# Nanobody variants against an Acinetobacter DUF6984 family protein

This site on an Acinetobacter DUF6984 family protein mixes aromatic and aliphatic side chains with polar strand residues and an acidic loop. A nanobody must cover the hydrophobic groups while satisfying the polar ones beside them. All structures and binding outcomes here are computed, not measured.

Target sequence: MRKLTEQEIYIINKLIGQSNLPVSLPEPLNDLYCEAVDDGGMGSIRVLYEDSNKDILLKAGDIQINYQDVDNTPVNITFLIDENFNFRELDVFKADFSPLCQPWDINNIISILPIKIILSL

Starting nanobody: QVQLQESGGGLVQPGGSLRLSCAASGFTFLYDHMSWVRQAPGEGREWVSSIRDGTDTTYYADSVKGRFTIARDNVKNTLYLLMDSLKSDDTAVYYCARRERGSPLLSWGQGTQVTVSS

The two are predicted to dock like this:
């Protein structure tokens, strides 16, 4: 496990700041621990809370960031929450499934847009 | 278990069109990312297009922009690749691929052959 980087904190704040959901995140963000999701190095991370539980049901957030990696491959960044609106994961998709080529560079953000949320059945 | 099955490939002349389908089962299209990837003989895999399920966000490789369209049908659980203005260098086996939301799991289909020749 590790602490969030300053770039990751910036990205999380952009997502939450534009969200219409009552997202909850412990403060200060600089003290949070995280771990990488084993997604092939695309950049997804899970925020670690005291007594984290693997049985937590995750739901999609309502904001996406479009980002371009230095290899010109598109990257989609969003977030996942639990039933109590606690921020759980930074969810990253690199379009060709390859690893993120370098640490986040906020200058490579292209746009920040709402996403349509499909309700769970 | 996740199952992906591509179809719709075939032989087509340059300038022609094809629609590829990827029938999906064993999961719900909810915020999953799906992609088309192709592989020409003797080459590595080349990413073609991606769509995030649950959004209108689509992505295209520069080599196919303006010619290919990715789409999905949530009722049929089917991913499509509409290919127009086909060129000989589009000849490849086309695969659909899926990444589960919040998971490292990647699933691949068996592929469908597209051949563009005069």
């Amino acid at each position: 496990m590790r602490k969030l980087t300053e770039q990751e904190i910036y990205i999380i704040n952009k997502l939450i700041g534009q969200s219409n959901l009552p997202v909850s995140l412990p403060e200060p963000l600089n003290d949070l621990y995280c771990e990488a999701v084993d997604d092939g190095g695309m950049g997804s991370i899970r925020v670690l809370y005291e007594d984290s539980n693997k049985d937590i049901l995750l739901k999609a957030g309502d904001i996406q960031i479009n980002y371009q990696d230095v290899d010109n491959t598109p990257v989609n960044i969003t977030f996942l929450i639990d039933e109590n609106f606690n921020f759980r994961e930074l969810d990253v998709f690199k379009a060709d499934f390859s690893p993120l080529c370098q640490p986040w560079d906020i200058n490579n953000i292209i746009s920040i847009l709402p996403i349509k949320i499909i309700l769970s059945l | 278990q996740v199952q992906l099955q591509e179809s719709g490939g075939g032989l087509v002349q340059p300038g022609g069109s094809l629609r590829l389908s990827c029938a999906a089962s064993g999961f719900t299209f909810l915020y999953d990312h799906m992609s088309w990837v192709r592989q020409a003989p003797g080459e590595g895999r080349e990413w073609v297009s991606s769509i995030r399920d649950g959004t209108d966000t689509t992505y295209y490789a520069d080599s196919v922009k303006g010619r290919f369209t990715i789409a999905r049908d949530n009722v049929k659980n089917t991913l499509y690749l509409l290919m127009d203005s086909l060129k000989s260098d589009d000849t490849a086996v086309y695969y659909c691929a899926r990444r589960e939301r919040g998971s490292p799991l990647l699933s691949w289909g068996q592929g469908t052959q597209v051949t563009v020749s005069s």

Numbering is sequential along each chain and follows no antibody scheme. Mutations are made in the working design, the best nanobody so far.

1. Arg99Lys/Leu106Ile alters two CDR3 residues that lie against target Phe97, with Arg99 also touching target Met42. Predicted binding is stronger, and both mutations are kept. Those contacts persist, while Lys99 also reaches target Phe93 and hydrogen-bonds to the Asp39 backbone. Lysine may fit better beside the acidic loop, but neither mutation is tested alone.

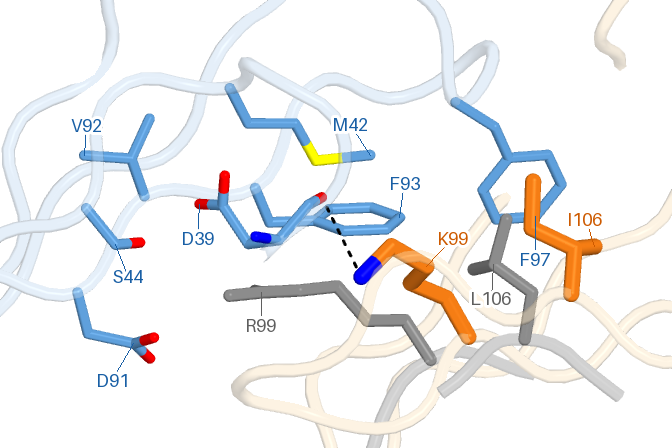
Arg99Lys/Leu106Ile near target Asp39, Met42, Phe93 and Phe97, with old side chains gray, new ones orange and target residues blue. The close-ups each come from a single predicted structure, whose polar contacts are dashed; the text follows the consensus of the predictions, so the two can differ.

2. Ser35Arg/Gly102Arg replaces a CDR1 serine resting on target Phe97 and a CDR3 glycine grazing target Val37, Asp38 and Asp39. The design ranks lower and is dropped. Arg35 hydrogen-bonds to the target Asp96 backbone and Arg102 forms a salt bridge with target Glu89, but packing on target Ile115 and Ile118 is lost. Accommodating two long side chains may shift the binder.

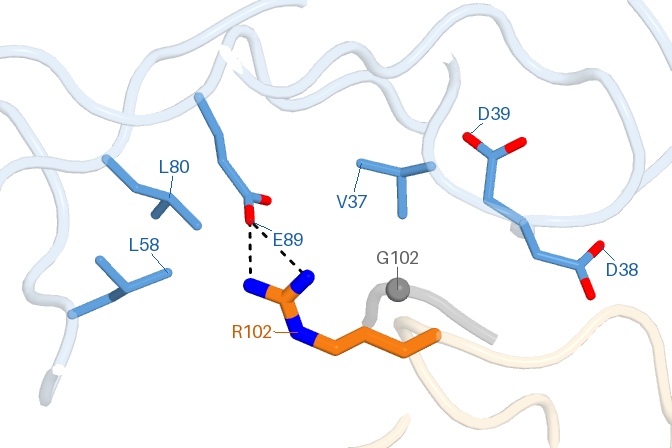
Gly102Arg near target Val37, Asp38, Asp39 and Glu89.

3. Thr57Ile removes a CDR2 side chain that hydrogen-bonds to target Gln64. This is a better predicted binder and becomes the working design. Ile57 packs against target Gln64, Asn76 and Ile115, suggesting that broader nonpolar contact outweighs the hydrogen bond.

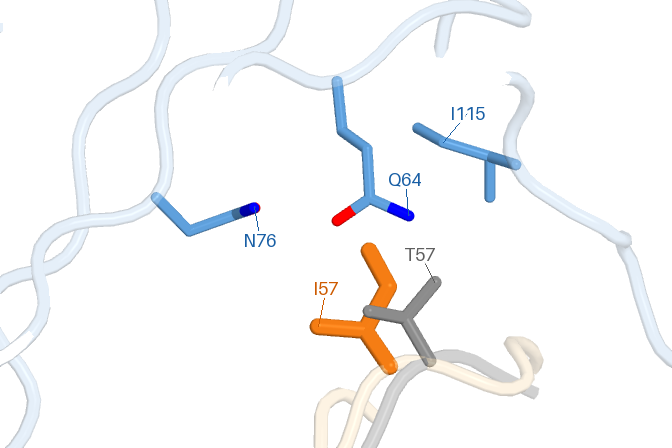
Thr57Ile beside target Gln64, Asn76 and Ile115.

4. His33Lys changes a CDR1 residue lying on target Phe93. Predicted binding is weaker, so histidine stays. Lys33 forms a salt bridge with target Asp91 and touches Phe93 and Phe97, but CDR2 loses a backbone hydrogen bond to target Ile118 and a contact with Ile115. These losses may outweigh the new charge pair.

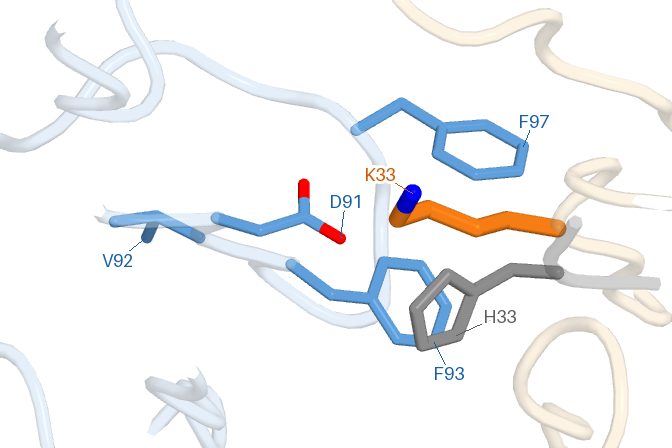
His33Lys with target Asp91, Phe93 and Phe97.

5. Ser35Arg, now alone, enlarges the residue against target Phe97. The result is a poorer predicted binder and is set aside. Arg35 again bonds to the target Asp96 backbone, while binder Ala97 loses target Phe97 and binder Lys99 loses target Phe93. Arginine probably crowds its neighbors.

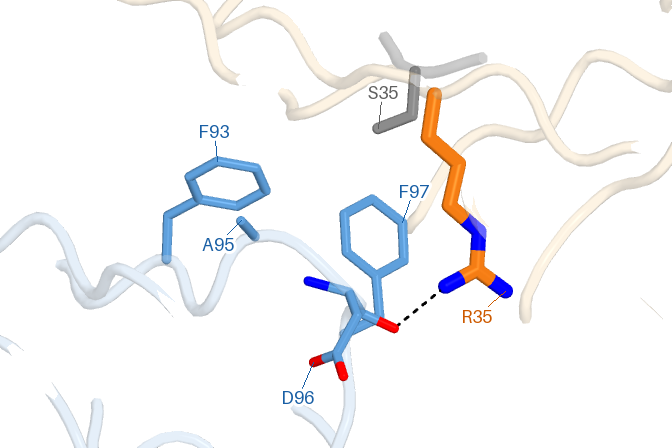
Ser35Arg beside target Ala95, Asp96 and Phe97.

6. Tyr59Thr shortens a CDR2 residue that contacts target Pro74 and hydrogen-bonds to Asn76. The ranking is about the same, and tyrosine is retained. Thr59 only brushes target Pro74 and Ala95, and binder Ser50 loses its bond to the Ala95 backbone. The contacts do not explain why this costs so little.

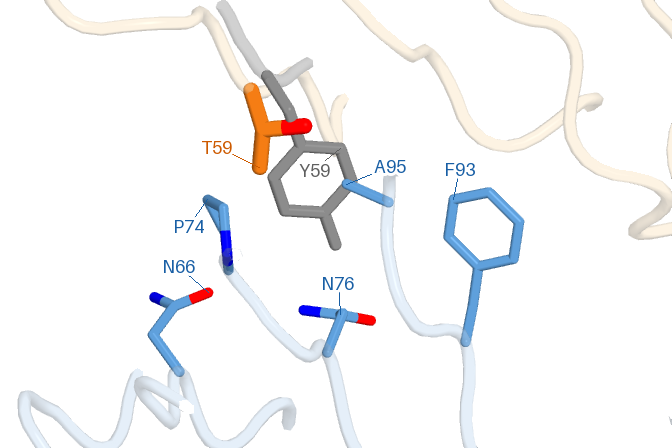
Tyr59Thr near target Pro74, Asn76 and Ala95.

7. His33Tyr/Ala97Ser changes the histidine on target Phe93 and a CDR3 alanine on target Phe97. Predicted binding is essentially unchanged, and neither mutation is kept. Tyr33 touches both rings and hydrogen-bonds to target Asn76, whereas Ser97 scarcely reaches target Phe97. A gain and a loss may cancel.

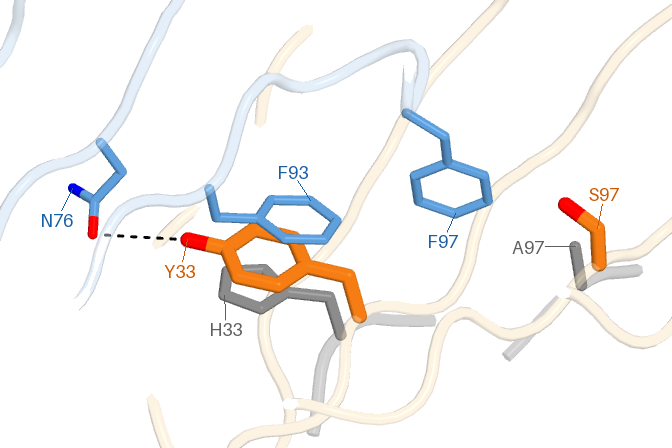
His33Tyr/Ala97Ser with target Asn76, Phe93 and Phe97.

8. Phe29Ile alters a CDR1 residue with no persistent target contact. The design ranks higher and is carried forward. Ile29 also stays off the target, but binder His33 gains target Phe97 and binder Arg52 gains hydrogen bonds to target Asn76, while contacts with target Ala60 and Lys116 are lost. The effect is presumably indirect, perhaps through loop positioning.

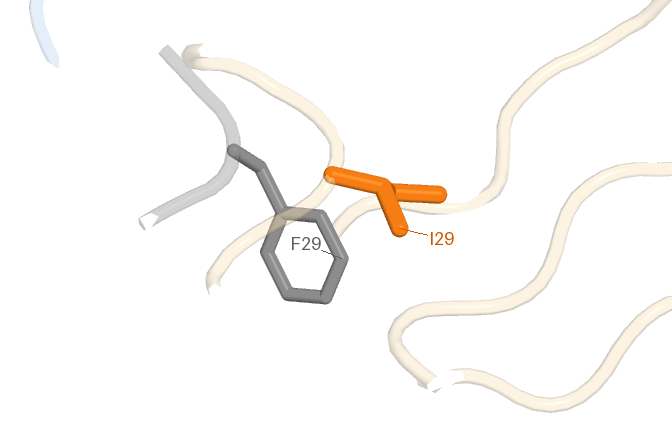
Phe29Ile, with the old binder laid onto the new pose and no target residue close enough to draw.

9. His33Asp puts a carboxylate where histidine now touches target Phe93 and Phe97. Predicted binding weakens, and the mutation is discarded. Asp33 keeps both contacts, but binder Arg101 loses target Asp91. A negative charge probably suits this aromatic patch poorly, with a target acid nearby.

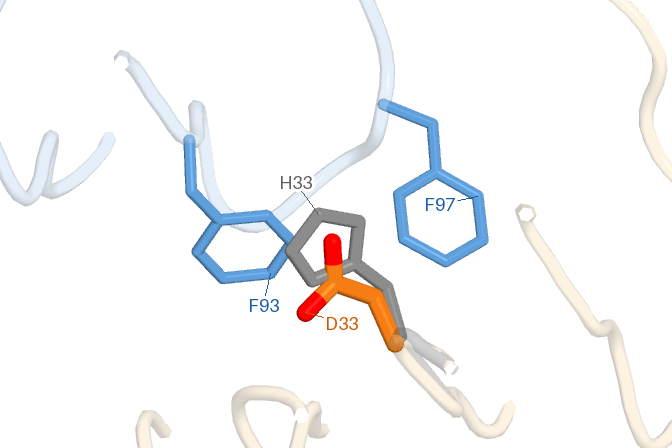
His33Asp beside target Phe93 and Phe97.

10. Asp32Tyr replaces another CDR1 residue lacking a lasting target contact. A better predicted binder results and becomes the working design. Tyr32 has no consistent target partner either, so contacts leave the gain unexplained.

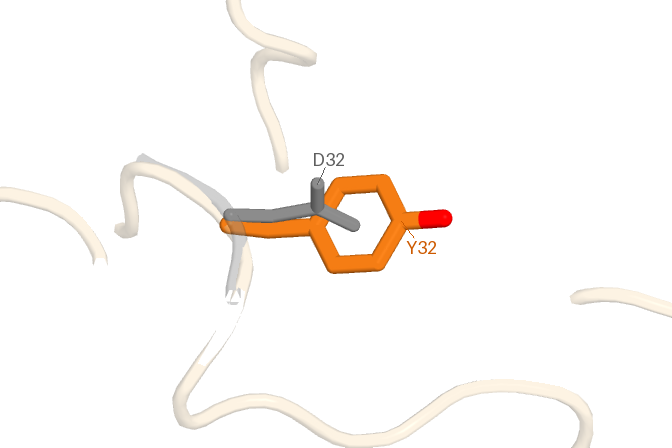
Asp32Tyr, with no target residue close enough to draw.

11. Thr55Trp enlarges a CDR2 residue resting against target Ile115. Predicted binding is far weaker, and threonine remains. Trp55 reaches target Ala60, Ile115 and Ile118, but binder Gly54 loses its backbone bond to Ile118. Binder Arg52 and Ile57 also lose target Thr78 and Ile115, respectively. The bulky indole likely pushes CDR2 out of position.

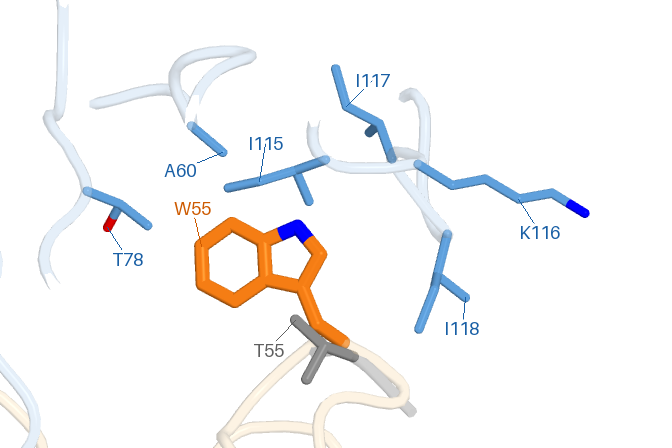
Thr55Trp among target Ala60, Thr78, Ile115 and Ile118.

12. His33Phe exchanges the imidazole on target Phe93 and Phe97 for a phenyl ring. It ranks lower and is not adopted. Phe33 holds both contacts and adds target Met42, so lost packing is no explanation. Since tyrosine is tolerated alongside Ala97Ser, this position may prefer a ring bearing a polar group.

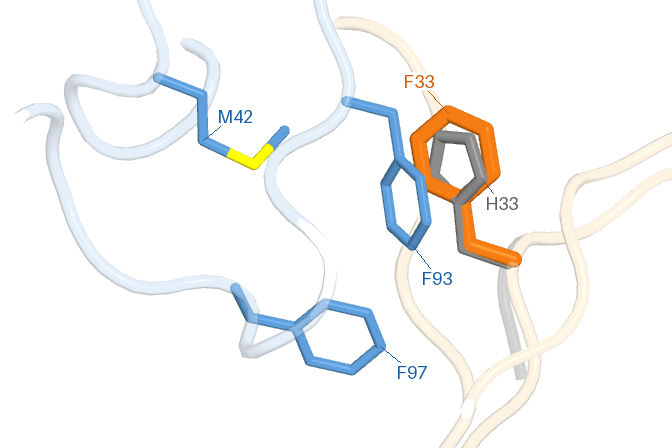
His33Phe with target Met42, Phe93 and Phe97.

13. Ser35Trp places an indole where serine meets target Phe97. The design is a far poorer predicted binder and is dropped. Trp35 still touches Phe97, but binder Ile106 loses that ring and binder Lys99 loses target Met42. As with arginine, bulk here appears to displace CDR3.

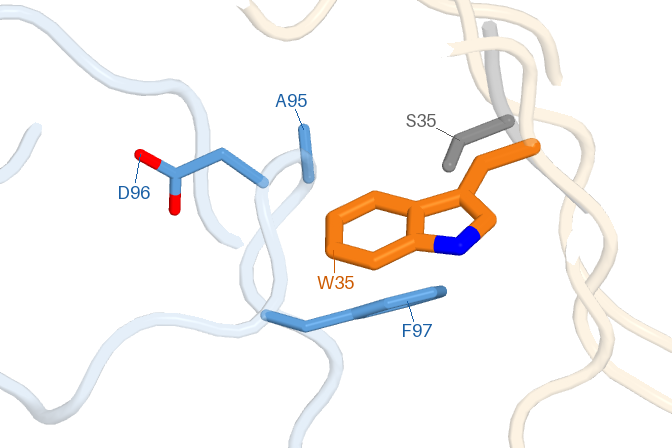
Ser35Trp near target Ala95, Asp96 and Phe97.

14. Gly54Leu/Ser103Arg changes CDR2 and CDR3 residues whose backbones hydrogen-bond to those of target Ile118 and Asp38, respectively. The design ranks about level, and the working design stands. Leu54 preserves its bond, which needs no particular side chain. Arg103 merely skims target Asp38 and Asp39, suggesting that the second bond is dispensable.

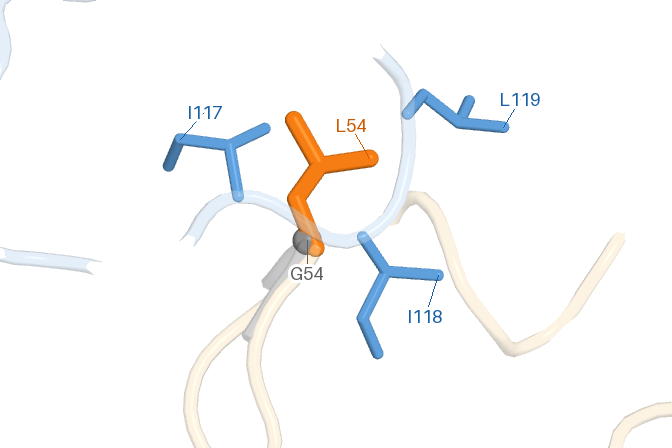
Gly54Leu beside target Ile117, Ile118 and Leu119.

15. Met34Leu alters a CDR1 residue in marginal contact with target Phe97. Predicted binding is similar, and methionine stays. Leu34 is equally peripheral, probably because this side chain usually points into the nanobody core.

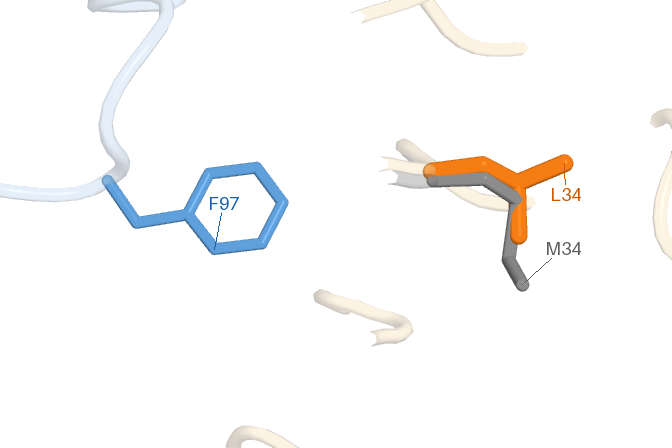
Met34Leu near target Phe97.

16. Gly54Pro replaces the glycine bonded to the target Ile118 backbone. Predicted binding is weaker, so glycine is kept. Pro54 only grazes target Ala60, the bond disappears, and CDR2 also loses contacts with target Thr78 and Ile115. Unlike leucine, proline lacks a backbone NH and restricts loop geometry, either of which could explain the difference.

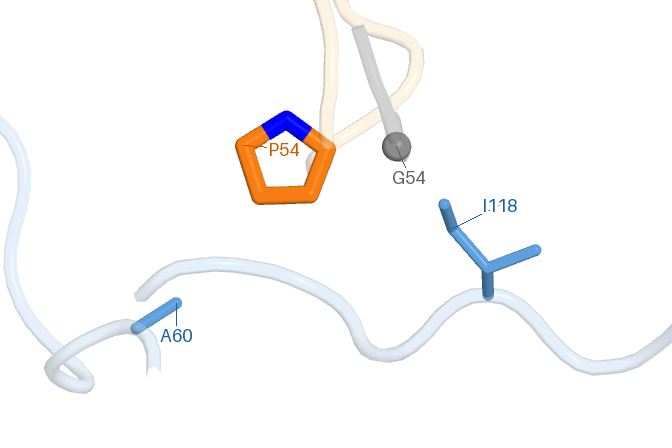
Gly54Pro with target Ala60 and Ile118.

17. Ser103Thr adds a methyl group to the residue paired with the target Asp38 backbone. The rank hardly moves, and the mutation is left out. Thr103 makes only glancing contact with target Asp38, Asp39 and Gly40, again suggesting that the backbone bond contributes little.

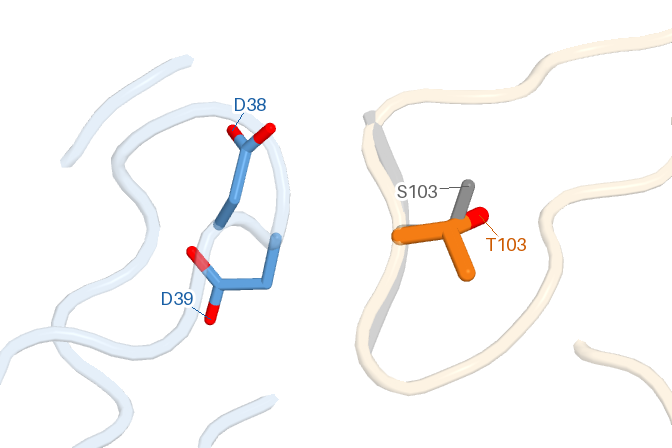
Ser103Thr beside target Asp38 and Asp39.

18. Gly54Tyr adds an aromatic side chain at the backbone link to target Ile118. This is a comparable predicted binder, and the working design is unchanged. Tyr54 maintains the hydrogen bond without adding packing, consistent with a position that works through its main chain.

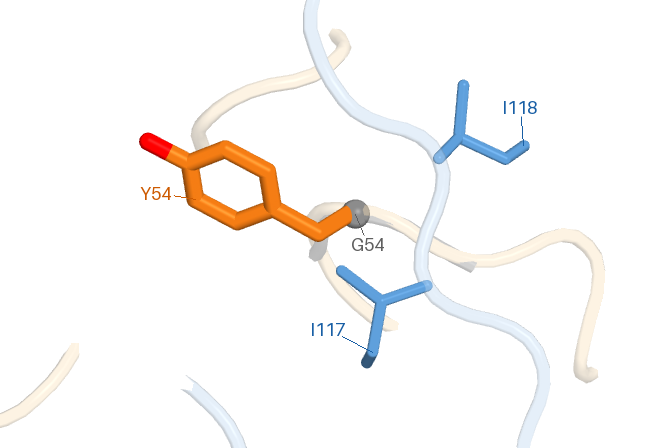
Gly54Tyr near target Ile117 and Ile118.

The best overall is design 10, which carries Phe29Ile/Asp32Tyr/Thr57Ile/Arg99Lys/Leu106Ile. It ranks far higher than the start, and its interface is predicted with confidence.

Final nanobody: QVQLQESGGGLVQPGGSLRLSCAASGFTILYYHMSWVRQAPGEGREWVSSIRDGTDITYYADSVKGRFTIARDNVKNTLYLLMDSLKSDDTAVYYCARKERGSPLISWGQGTQVTVSS

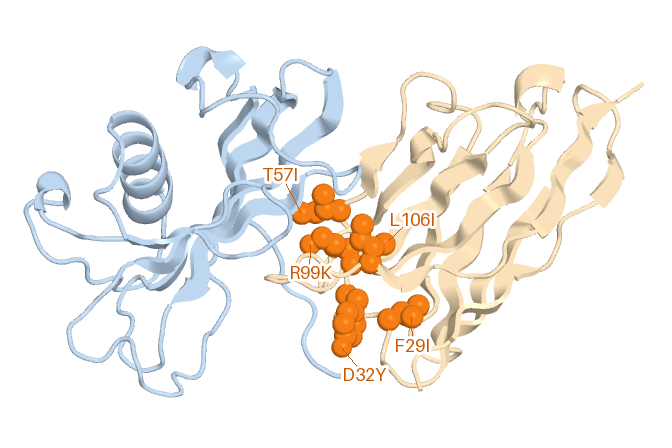
The final complex, with the target pale blue, the binder pale orange and side chains that differ from the start as orange spheres.

The predictions favor a binder that surrounds target Phe93 and Phe97 without crowding them. That means a polar ring such as histidine at binder position 33, a small residue at 35, and the Lys99/Ile106 pair, whose lysine also reaches the acidic loop. In CDR2 they favor a compact Thr55 and a nonpolar Ile57 against target Ile115, with a backbone at 54 able to bond to target Ile118. Binder Trp47 and Ser50 bond to the target Ala95 backbone, and binder Arg52 engages target Asn76, Thr78 and Asp91, although no mutation tests these three positions.

Binder Ile29 and Tyr32 are favored without direct contact, while positions 34, 59 and 103 tolerate the replacements tried. The predictions disfavor bulk at 35 or 55, proline at 54, and lysine, aspartate or phenylalanine at 33. A new salt bridge or larger contact patch does not improve predicted binding here when it dislodges several neighboring contacts.